# Side-chain edits in a nanobody against a Microvirga TfoX domain protein

The target is a TfoX C-terminal domain-containing protein from Microvirga, and the sequence used may represent one domain of it.

Target sequence: MTETPIDTLPGIGPVTQSRLEDAGIRTVGDLRSMGSVEAYRRLKFMLPRQVSLNALYALEAALRGCHWLDLPEDVKTALRQEAKTIDDAFRRGAAARCAI

The site lies near its N-terminus. Target residues G11, I12 and G13 form a loop leading into a helix that carries P14, V15, Q17, S18, E21 and D22. Nearby are helical D7 and T8, and the loop residues E3, T4, P5, R26 and T27. The binder is a nanobody of 120 residues.

Starting sequence: QVQLVESGGALVQPGGSLRLSCAASGRTFSNYSMRWYRQAPGKEREWVAYISAREGIILYEDSVKGRFTISRDDARNTVYLQMNSLKPEDTAVYYCAARDMYSDTTSHYWGQGTQVTVSS

Modelled complex:
């Protein structure tokens, strides 16, 4: 079990580190067990206007130990779809609350 | 910008205790997350302990858990590492490192290190 702080992962800058810590994702082990998509969902819930697809790419690349530019295209395509699904669900929730 | 200077390294016997200090110069120390690393001869530098800037998060590498304590005194711009129950395998140069949590830079600032030797 890795207790290593999240900032030891490449591509995780101080802003992303702070946001992950606020979301209860504090170690490399936390992020690895949760996965990039669920971590993105938590970040998007907390900061819907500030968290974009680039955050999801950075999270996945960090878990793979590569630069996000080196993510395979099929991986990037899958992540775009996951992000769209998450983003659309938050938009639907926000619109429903406003209509009521 | 921050400059870091470690101190307190010494020769101690197994089972002994030692407190390391890392004095920071520069502005706004409270914005920095702080960590200790160590490097034994012929080995890669390894993370030891972490303390967040403001969130109250403290983390330890498994082999030092329960023996080492990281703390910070923002009024004195200093981070500490209290090392108890020292073992020969704790022998290393200990470095403190800082990350500015309110900056775009991904770089860490590093001290020059202080030698800890645990030997009979």
């Amino acid at each position: 079990m890795t207790e290593t702080p999240i900032d030891t992962l490449p591509g995780i800058g101080p802003v992303t580190q702070s946001r992950l810590e606020d979301a209860g994702i504090r170690t490399v082990g936390d992020l690895r067990s949760m996965g990039s998509v669920e971590a993105y969902r938590r970040l998007k819930f907390m900061l819907p206007r500030q968290v974009s697809l680039n955050a999801l790419y950075a999270l996945e690349a960090a878990l793979r130990g590569c630069h996000w530019l080196d993510l395979p295209e099929d991986v990037k395509t899958a992540l775009r779809q996951e992000a769209k699904t998450i983003d659309d669900a938050f938009r639907r929730g926000a619109a429903a609350r406003c209509a009521i | 910008q921050v400059q870091l200077v470690e101190s307190g390294g010494a020769l101690v016997q197994p089972g002994g205790s030692l407190r390391l200090s890392c004095a920071a110069s520069g502005r706004t120390f409270s914005n920095y997350s702080m960590r200790w690393y160590r490097q034994a001869p012929g080995k890669e530098r390894e993370w030891v302990a972490y303390i967040s800037a403001r969130e109250g998060i403290i983390l330890y590498e498994d082999s030092v858990k329960g023996r080492f304590t990281i703390s910070r005194d923002d009024a004195r711009n200093t981070v500490y590492l209290q090392m108890n129950s020292l073992k020969p395998e704790d022998t290393a140069v200990y470095y403190c490192a800082a990350r500015d949590m309110y900056s775009d830079t991904t770089s860490h600032y590093w001290g020059q290190g202080t030698q800890v030797t645990v030997s009979s």

Numbering is sequential along each chain and follows no antibody scheme. All structures and binding changes are computed predictions, not measurements. Each mutant is made from, and compared with, the best design so far, called the reference.

## Y50F

In CDR2 of the starting design, Y50 rests against target P5 and hydrogen bonds to Q17 and E21. Introducing Y50F gives a decline in predicted binding, and the mutant cannot be placed reliably. Phenylalanine keeps the ring but lacks the hydroxyl, which suggests that the hydrogen bonds matter.

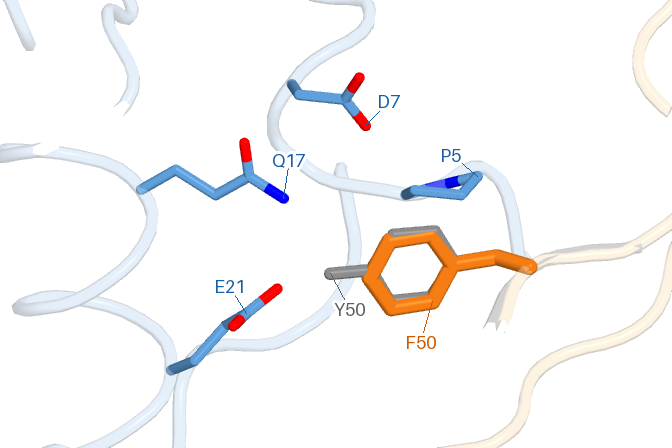
Y50F is laid onto the reference pose, with the old side chain gray, the new one orange, and target P5, D7, Q17 and E21 blue. Here and below, any dashes link polar atoms that lie close in one sampled model; the description keeps to bonds found in a majority of the models.

## E55K

Binder E55, in CDR2, holds a negative charge close to target E21 and D22. The predicted affinity of E55K shows a large improvement, and this mutant becomes the reference. K55 forms salt bridges with both acids and hydrogen bonds to the side chain and backbone of target S18. Turning repulsion into attraction probably explains the gain.

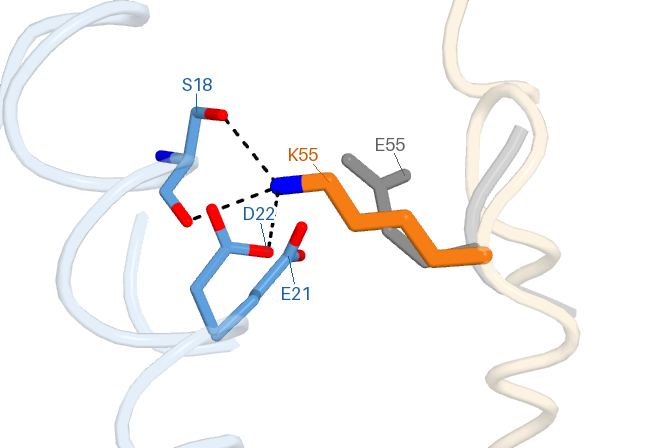
E55K is shown beside target S18, E21 and D22.

## R99K and D100E

In CDR3, R99 hydrogen bonds to target Q17 and the I12 backbone while lying against G13 and P14. Binder D100 only grazes P14. The R99K and D100E mutant is predicted to perform far worse than the reference, with no dependable pose. Both charges are conserved, so shape or hydrogen bonding is the likelier cause, though neither edit is isolated.

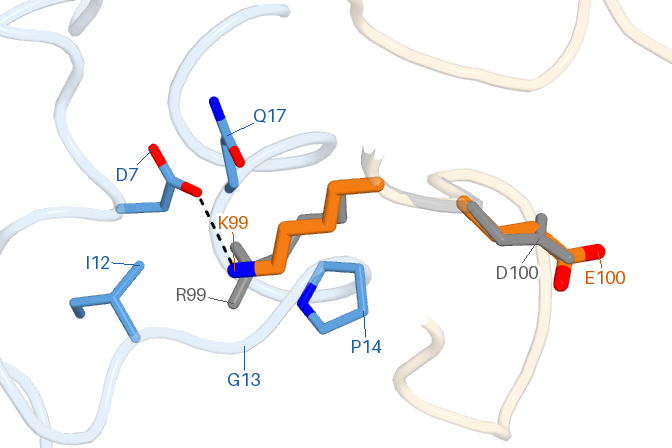
R99K and D100E appear with target D7, I12, G13, P14 and Q17.

## H108S

H108, in CDR3, hydrogen bonds to target D7. Introducing H108S brings a large decline in predicted binding and leaves the binder's placement uncertain. Serine can also form hydrogen bonds, but is probably too short to reach the aspartate.

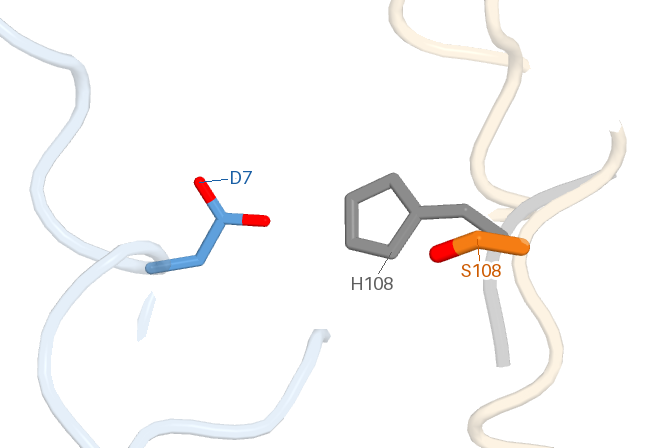
H108S is shown beside target D7.

## Y50I and R99S

Binder Y50 contacts target P5, Q17 and E21, while R99 engages I12 to P14 and Q17. With Y50I and R99S, modelled affinity falls far below the reference, and no reliable pose emerges. Both replacements are shorter and plausibly leave Q17 without its partners.

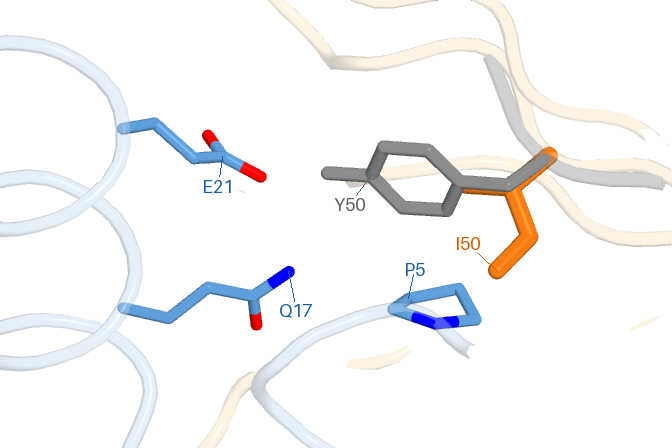
Y50I is laid onto the reference pose near target P5, Q17 and E21.

## T105I and T106Y

In CDR3, T105 just brushes target P14, and T106 brushes G13 and P14. Against the target, the T105I and T106Y mutant is predicted to perform better than the reference, and both edits are carried forward alongside E55K. I105 remains marginal, whereas Y106 lies along target G11, I12, G13 and P14. Glycines leave the backbone exposed to a flat ring, so the tyrosine is a plausible source of the gain, although the result belongs to the pair.

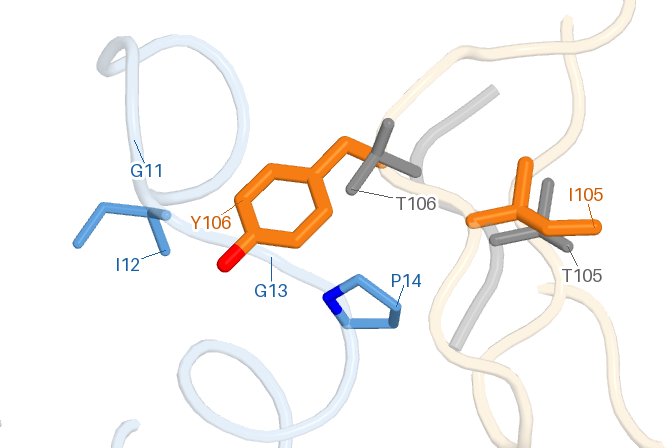
T105I and T106Y appear with target G11, I12, G13 and P14.

## Y50A and R99K

Binder Y50 and R99 share target Q17 as a hydrogen-bond partner and rest on P5 and P14 respectively. Introducing Y50A and R99K produces a steep decline in predicted binding, without a trustworthy pose. Alanine removes the ring and hydroxyl, and lysine lacks arginine's flat guanidinium group, so either edit could be responsible.

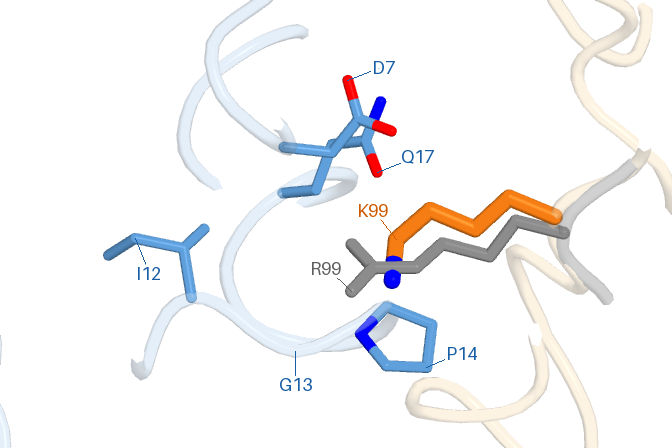
R99K is overlaid on the reference pose near target D7, I12, G13, P14 and Q17.

## R99L

Binder R99 combines packing with hydrogen bonds to target Q17 and the I12 backbone. The computed affinity of R99L shows a large decline from the reference, and its pose is unresolved. Leucine offers neither charge nor side-chain hydrogen bonds, which suggests that hydrophobic bulk is insufficient here.

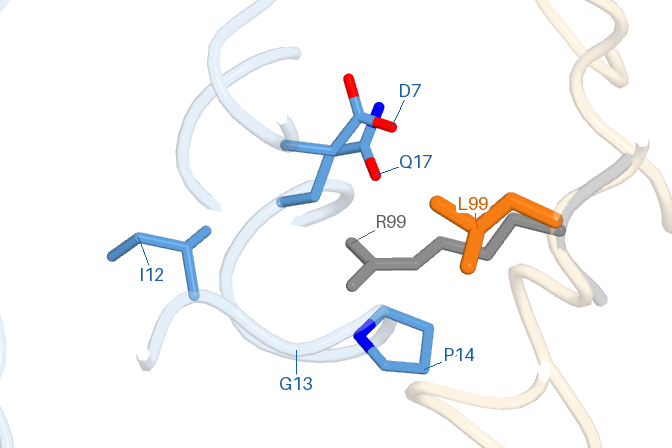
R99L is overlaid on the reference pose near target D7, I12, G13, P14 and Q17.

## D104W and I105W

D104 and I105, in CDR3, make only glancing contact with target P14. The D104W and I105W mutant is predicted to perform far worse than the reference and has no convincing placement. The old contacts do not explain this, although adjacent tryptophans might crowd or reshape the loop.

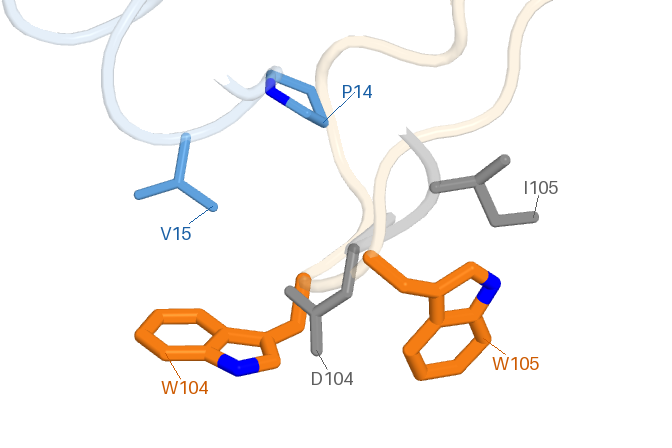
D104W and I105W are laid onto the reference pose beside target P14 and V15.

## R35Y and I57Q

R35, in CDR1, forms a salt bridge with target D7, and I57, in CDR2, leans on target E21 and R26. Introducing R35Y and I57Q lowers predicted binding sharply and leaves the new contacts uncertain. Tyrosine cannot replace the charge, and polar glutamine may pack less well than isoleucine, but their effects cannot be separated.

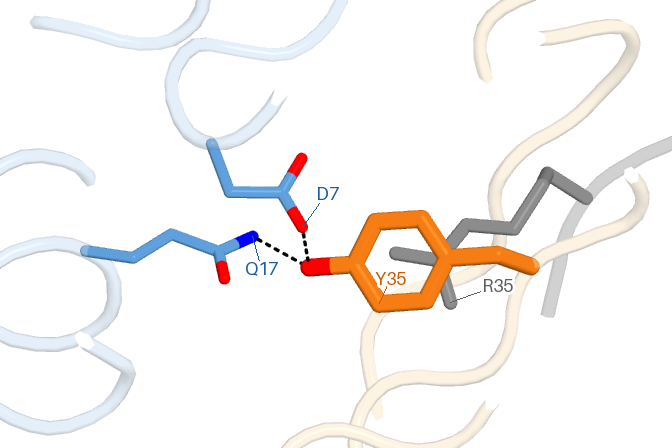
R35Y is shown with target D7 and Q17.

## R99K

Binder R99 spans the target's I12 backbone, G13, P14 and Q17. With R99K alone, predicted affinity drops far below the reference, and no pose is well supported. Positive charge is therefore apparently not enough. The guanidinium group can donate hydrogen bonds in several directions while lying flat against the loop, an arrangement that lysine probably cannot reproduce.

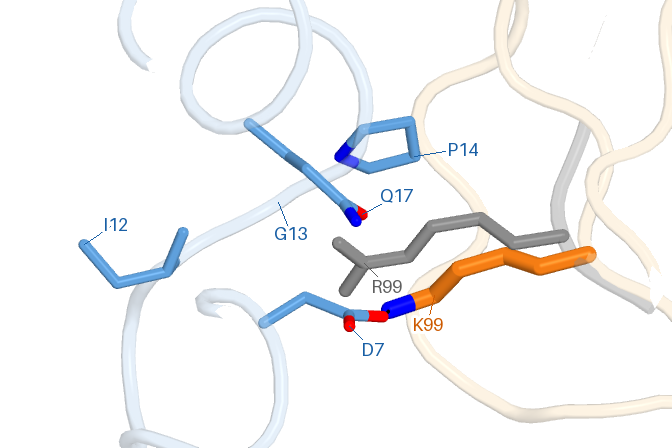
R99K appears with target D7, I12, G13, P14 and Q17.

## Y50W and R99S

Binder Y50 hydrogen bonds to target Q17 and E21, and R99 to Q17 and the I12 backbone. The Y50W and R99S mutant is expected to perform far worse than the reference, and its position on the target is unclear. Tryptophan is aromatic but bulkier, with a differently placed donor. The simultaneous loss of the arginine prevents a separate judgement of it.

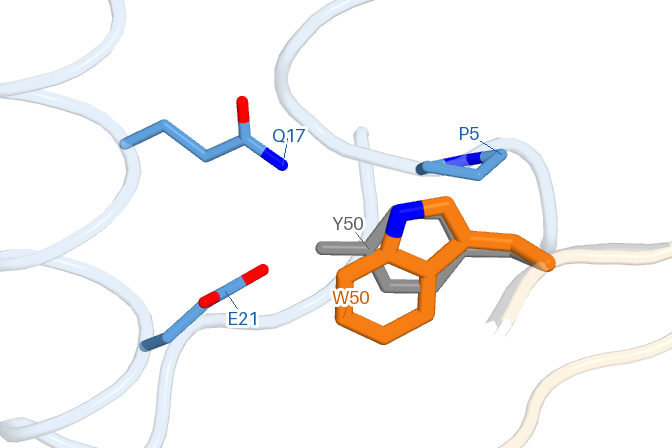
Y50W is laid onto the reference pose near target P5, Q17 and E21.

## M101Q and Y106S

In CDR3, M101 sits against target P14, Q17 and S18, and Y106 covers G11 to P14. Introducing M101Q and Y106S gives a large decline in modelled binding. Q101 now hydrogen bonds to target E21, while S106 scarcely reaches P14. The new polar contact seems a poor exchange for the packing lost across both positions.

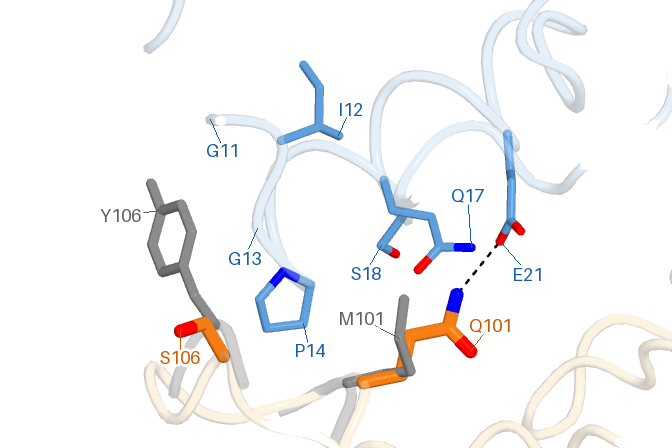
M101Q and Y106S appear with target G11 to P14, Q17, S18 and E21.

## Y50T and K55Y

Binder Y50 contacts target P5, Q17 and E21, and K55 engages S18, E21 and D22. For Y50T with K55Y, predicted affinity is far below that of the reference. The binder adopts a different pose, with T50 skimming target D22 and Y55 against M46 and L47, outside the original site. Losing the polar links to the helix may be what allows this shift.

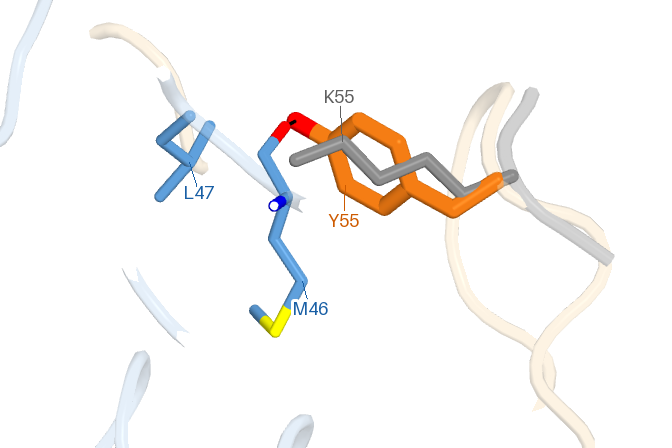
K55Y is shown near target M46 and L47, with the old binder laid onto the new pose.

## S103Y

S103, in CDR3, lightly touches target P14 and V15. The S103Y mutant is predicted to perform far worse than the reference. Y103 makes no consistent contact with the target, and so small a loss of contact does not explain the result. The loop may need a small residue here to keep its shape.

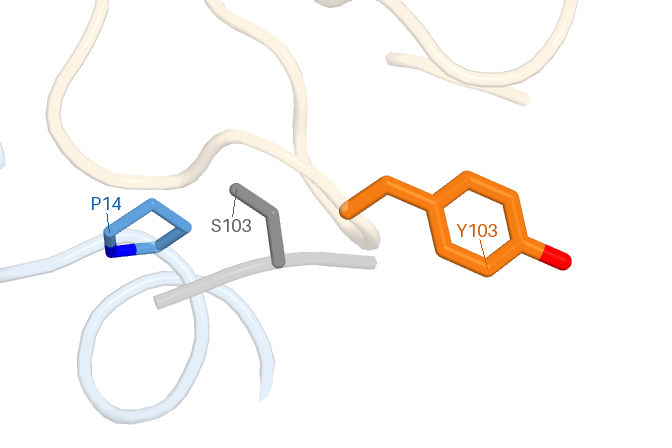
S103Y is shown beside target P14.

## I105R

Binder I105 sits at the edge of the interface, just reaching target P14. Introducing I105R gives essentially no shift in predicted binding, and the reference is retained. R105 is equally peripheral, which probably explains the tolerance. Binder Y106 loses its packing against P14, at no evident cost.

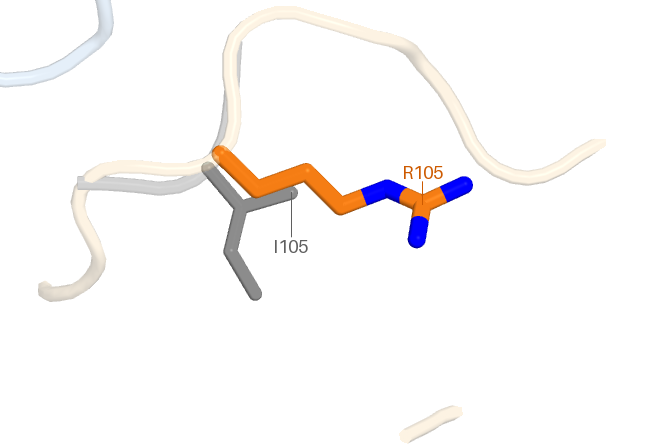
I105R is shown with no target residue close enough to be drawn.

## R99Y and S103V

Binder R99 engages target I12 to P14 and Q17, while S103 grazes P14 and V15. With R99Y and S103V, computed affinity declines steeply from the reference, and no credible pose results. Tyrosine is unlikely to reproduce arginine's hydrogen bonds, and branched valine may also disturb the loop.

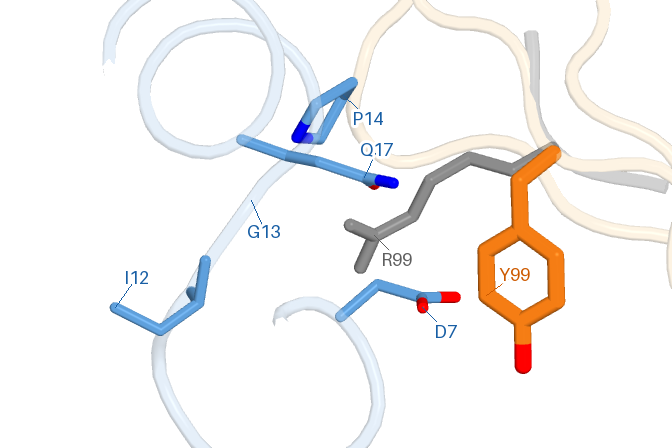
R99Y is overlaid on the reference pose near target D7, I12, G13, P14 and Q17.

## D104K

Binder D104 has only a faint contact with target P14. The D104K mutant is predicted to perform on par with the reference and is not carried forward. K104 touches P14 just as faintly, and tolerance of the reversal suggests that charge matters little here.

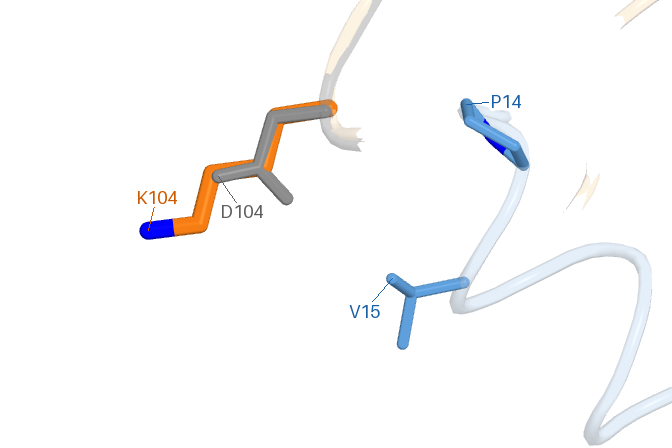
D104K appears with target P14 and V15.

## I105V

Binder I105 lies at the limit of contact with target P14. Introducing I105V leaves predicted binding about the same, and the reference stands. Valine keeps the marginal contact, so isoleucine's extra carbon appears to contribute little.

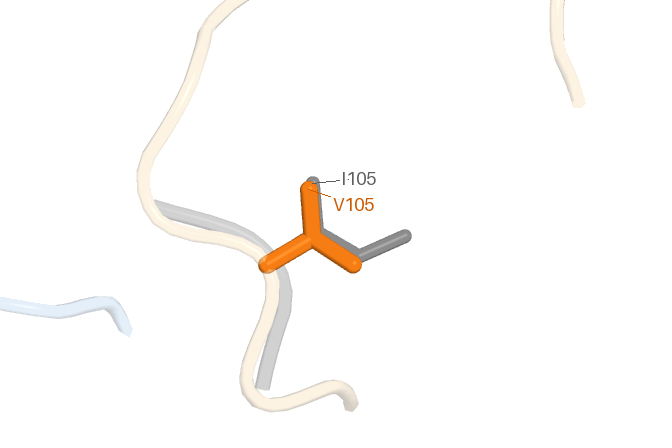
I105V is shown with no target residue within drawing distance.

## The design with E55K, T105I and T106Y

The best design overall carries E55K, T105I and T106Y. Its predicted binding is far better than that of the start, and its interface is modelled with moderate confidence.

Final sequence: QVQLVESGGALVQPGGSLRLSCAASGRTFSNYSMRWYRQAPGKEREWVAYISARKGIILYEDSVKGRFTISRDDARNTVYLQMNSLKPEDTAVYYCAARDMYSDIYSHYWGQGTQVTVSS

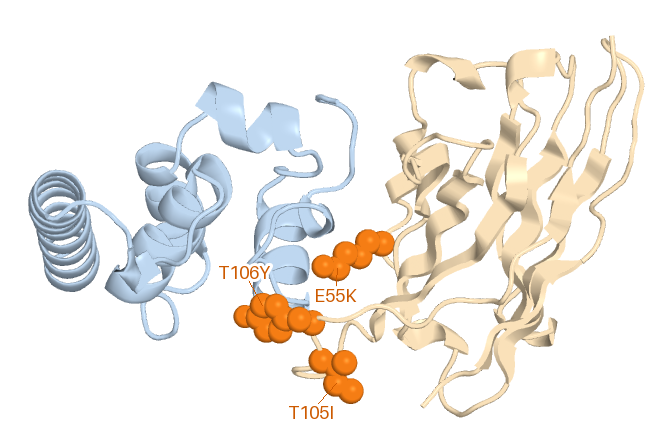
The whole complex shows the target in pale blue, the binder in pale orange, and the E55K, T105I and T106Y side chains as orange spheres.

## What the predictions favor

The predictions favor a binder that complements the target's acidic helix and covers the glycine-rich loop before it. Single edits give the clearest evidence. They support a positive lysine at binder position 55 facing target E21 and D22, and tyrosine at 50, whose hydroxyl reaches Q17 and E21. They also support arginine at 99 between the I12 backbone and Q17, and histidine at 108 beside D7.

Paired edits give more tentative support to an aromatic ring at binder position 106 over target G11 to P14, methionine at 101 against the helix, arginine at 35 opposite D7, and a hydrophobic side chain at 57. Binder W47, L59 and K65 also contact the target, and D62 lies near the like-charged target E3, but these positions are untested.

Binder position 104 accepts lysine, and 105 accepts arginine or valine, without predicted gain. The predictions argue against an acid at 55, tyrosine at 103, tryptophans at both 104 and 105, and even conservative replacements of Y50 or R99, whose hydrogen-bonding groups appear closely matched to this site.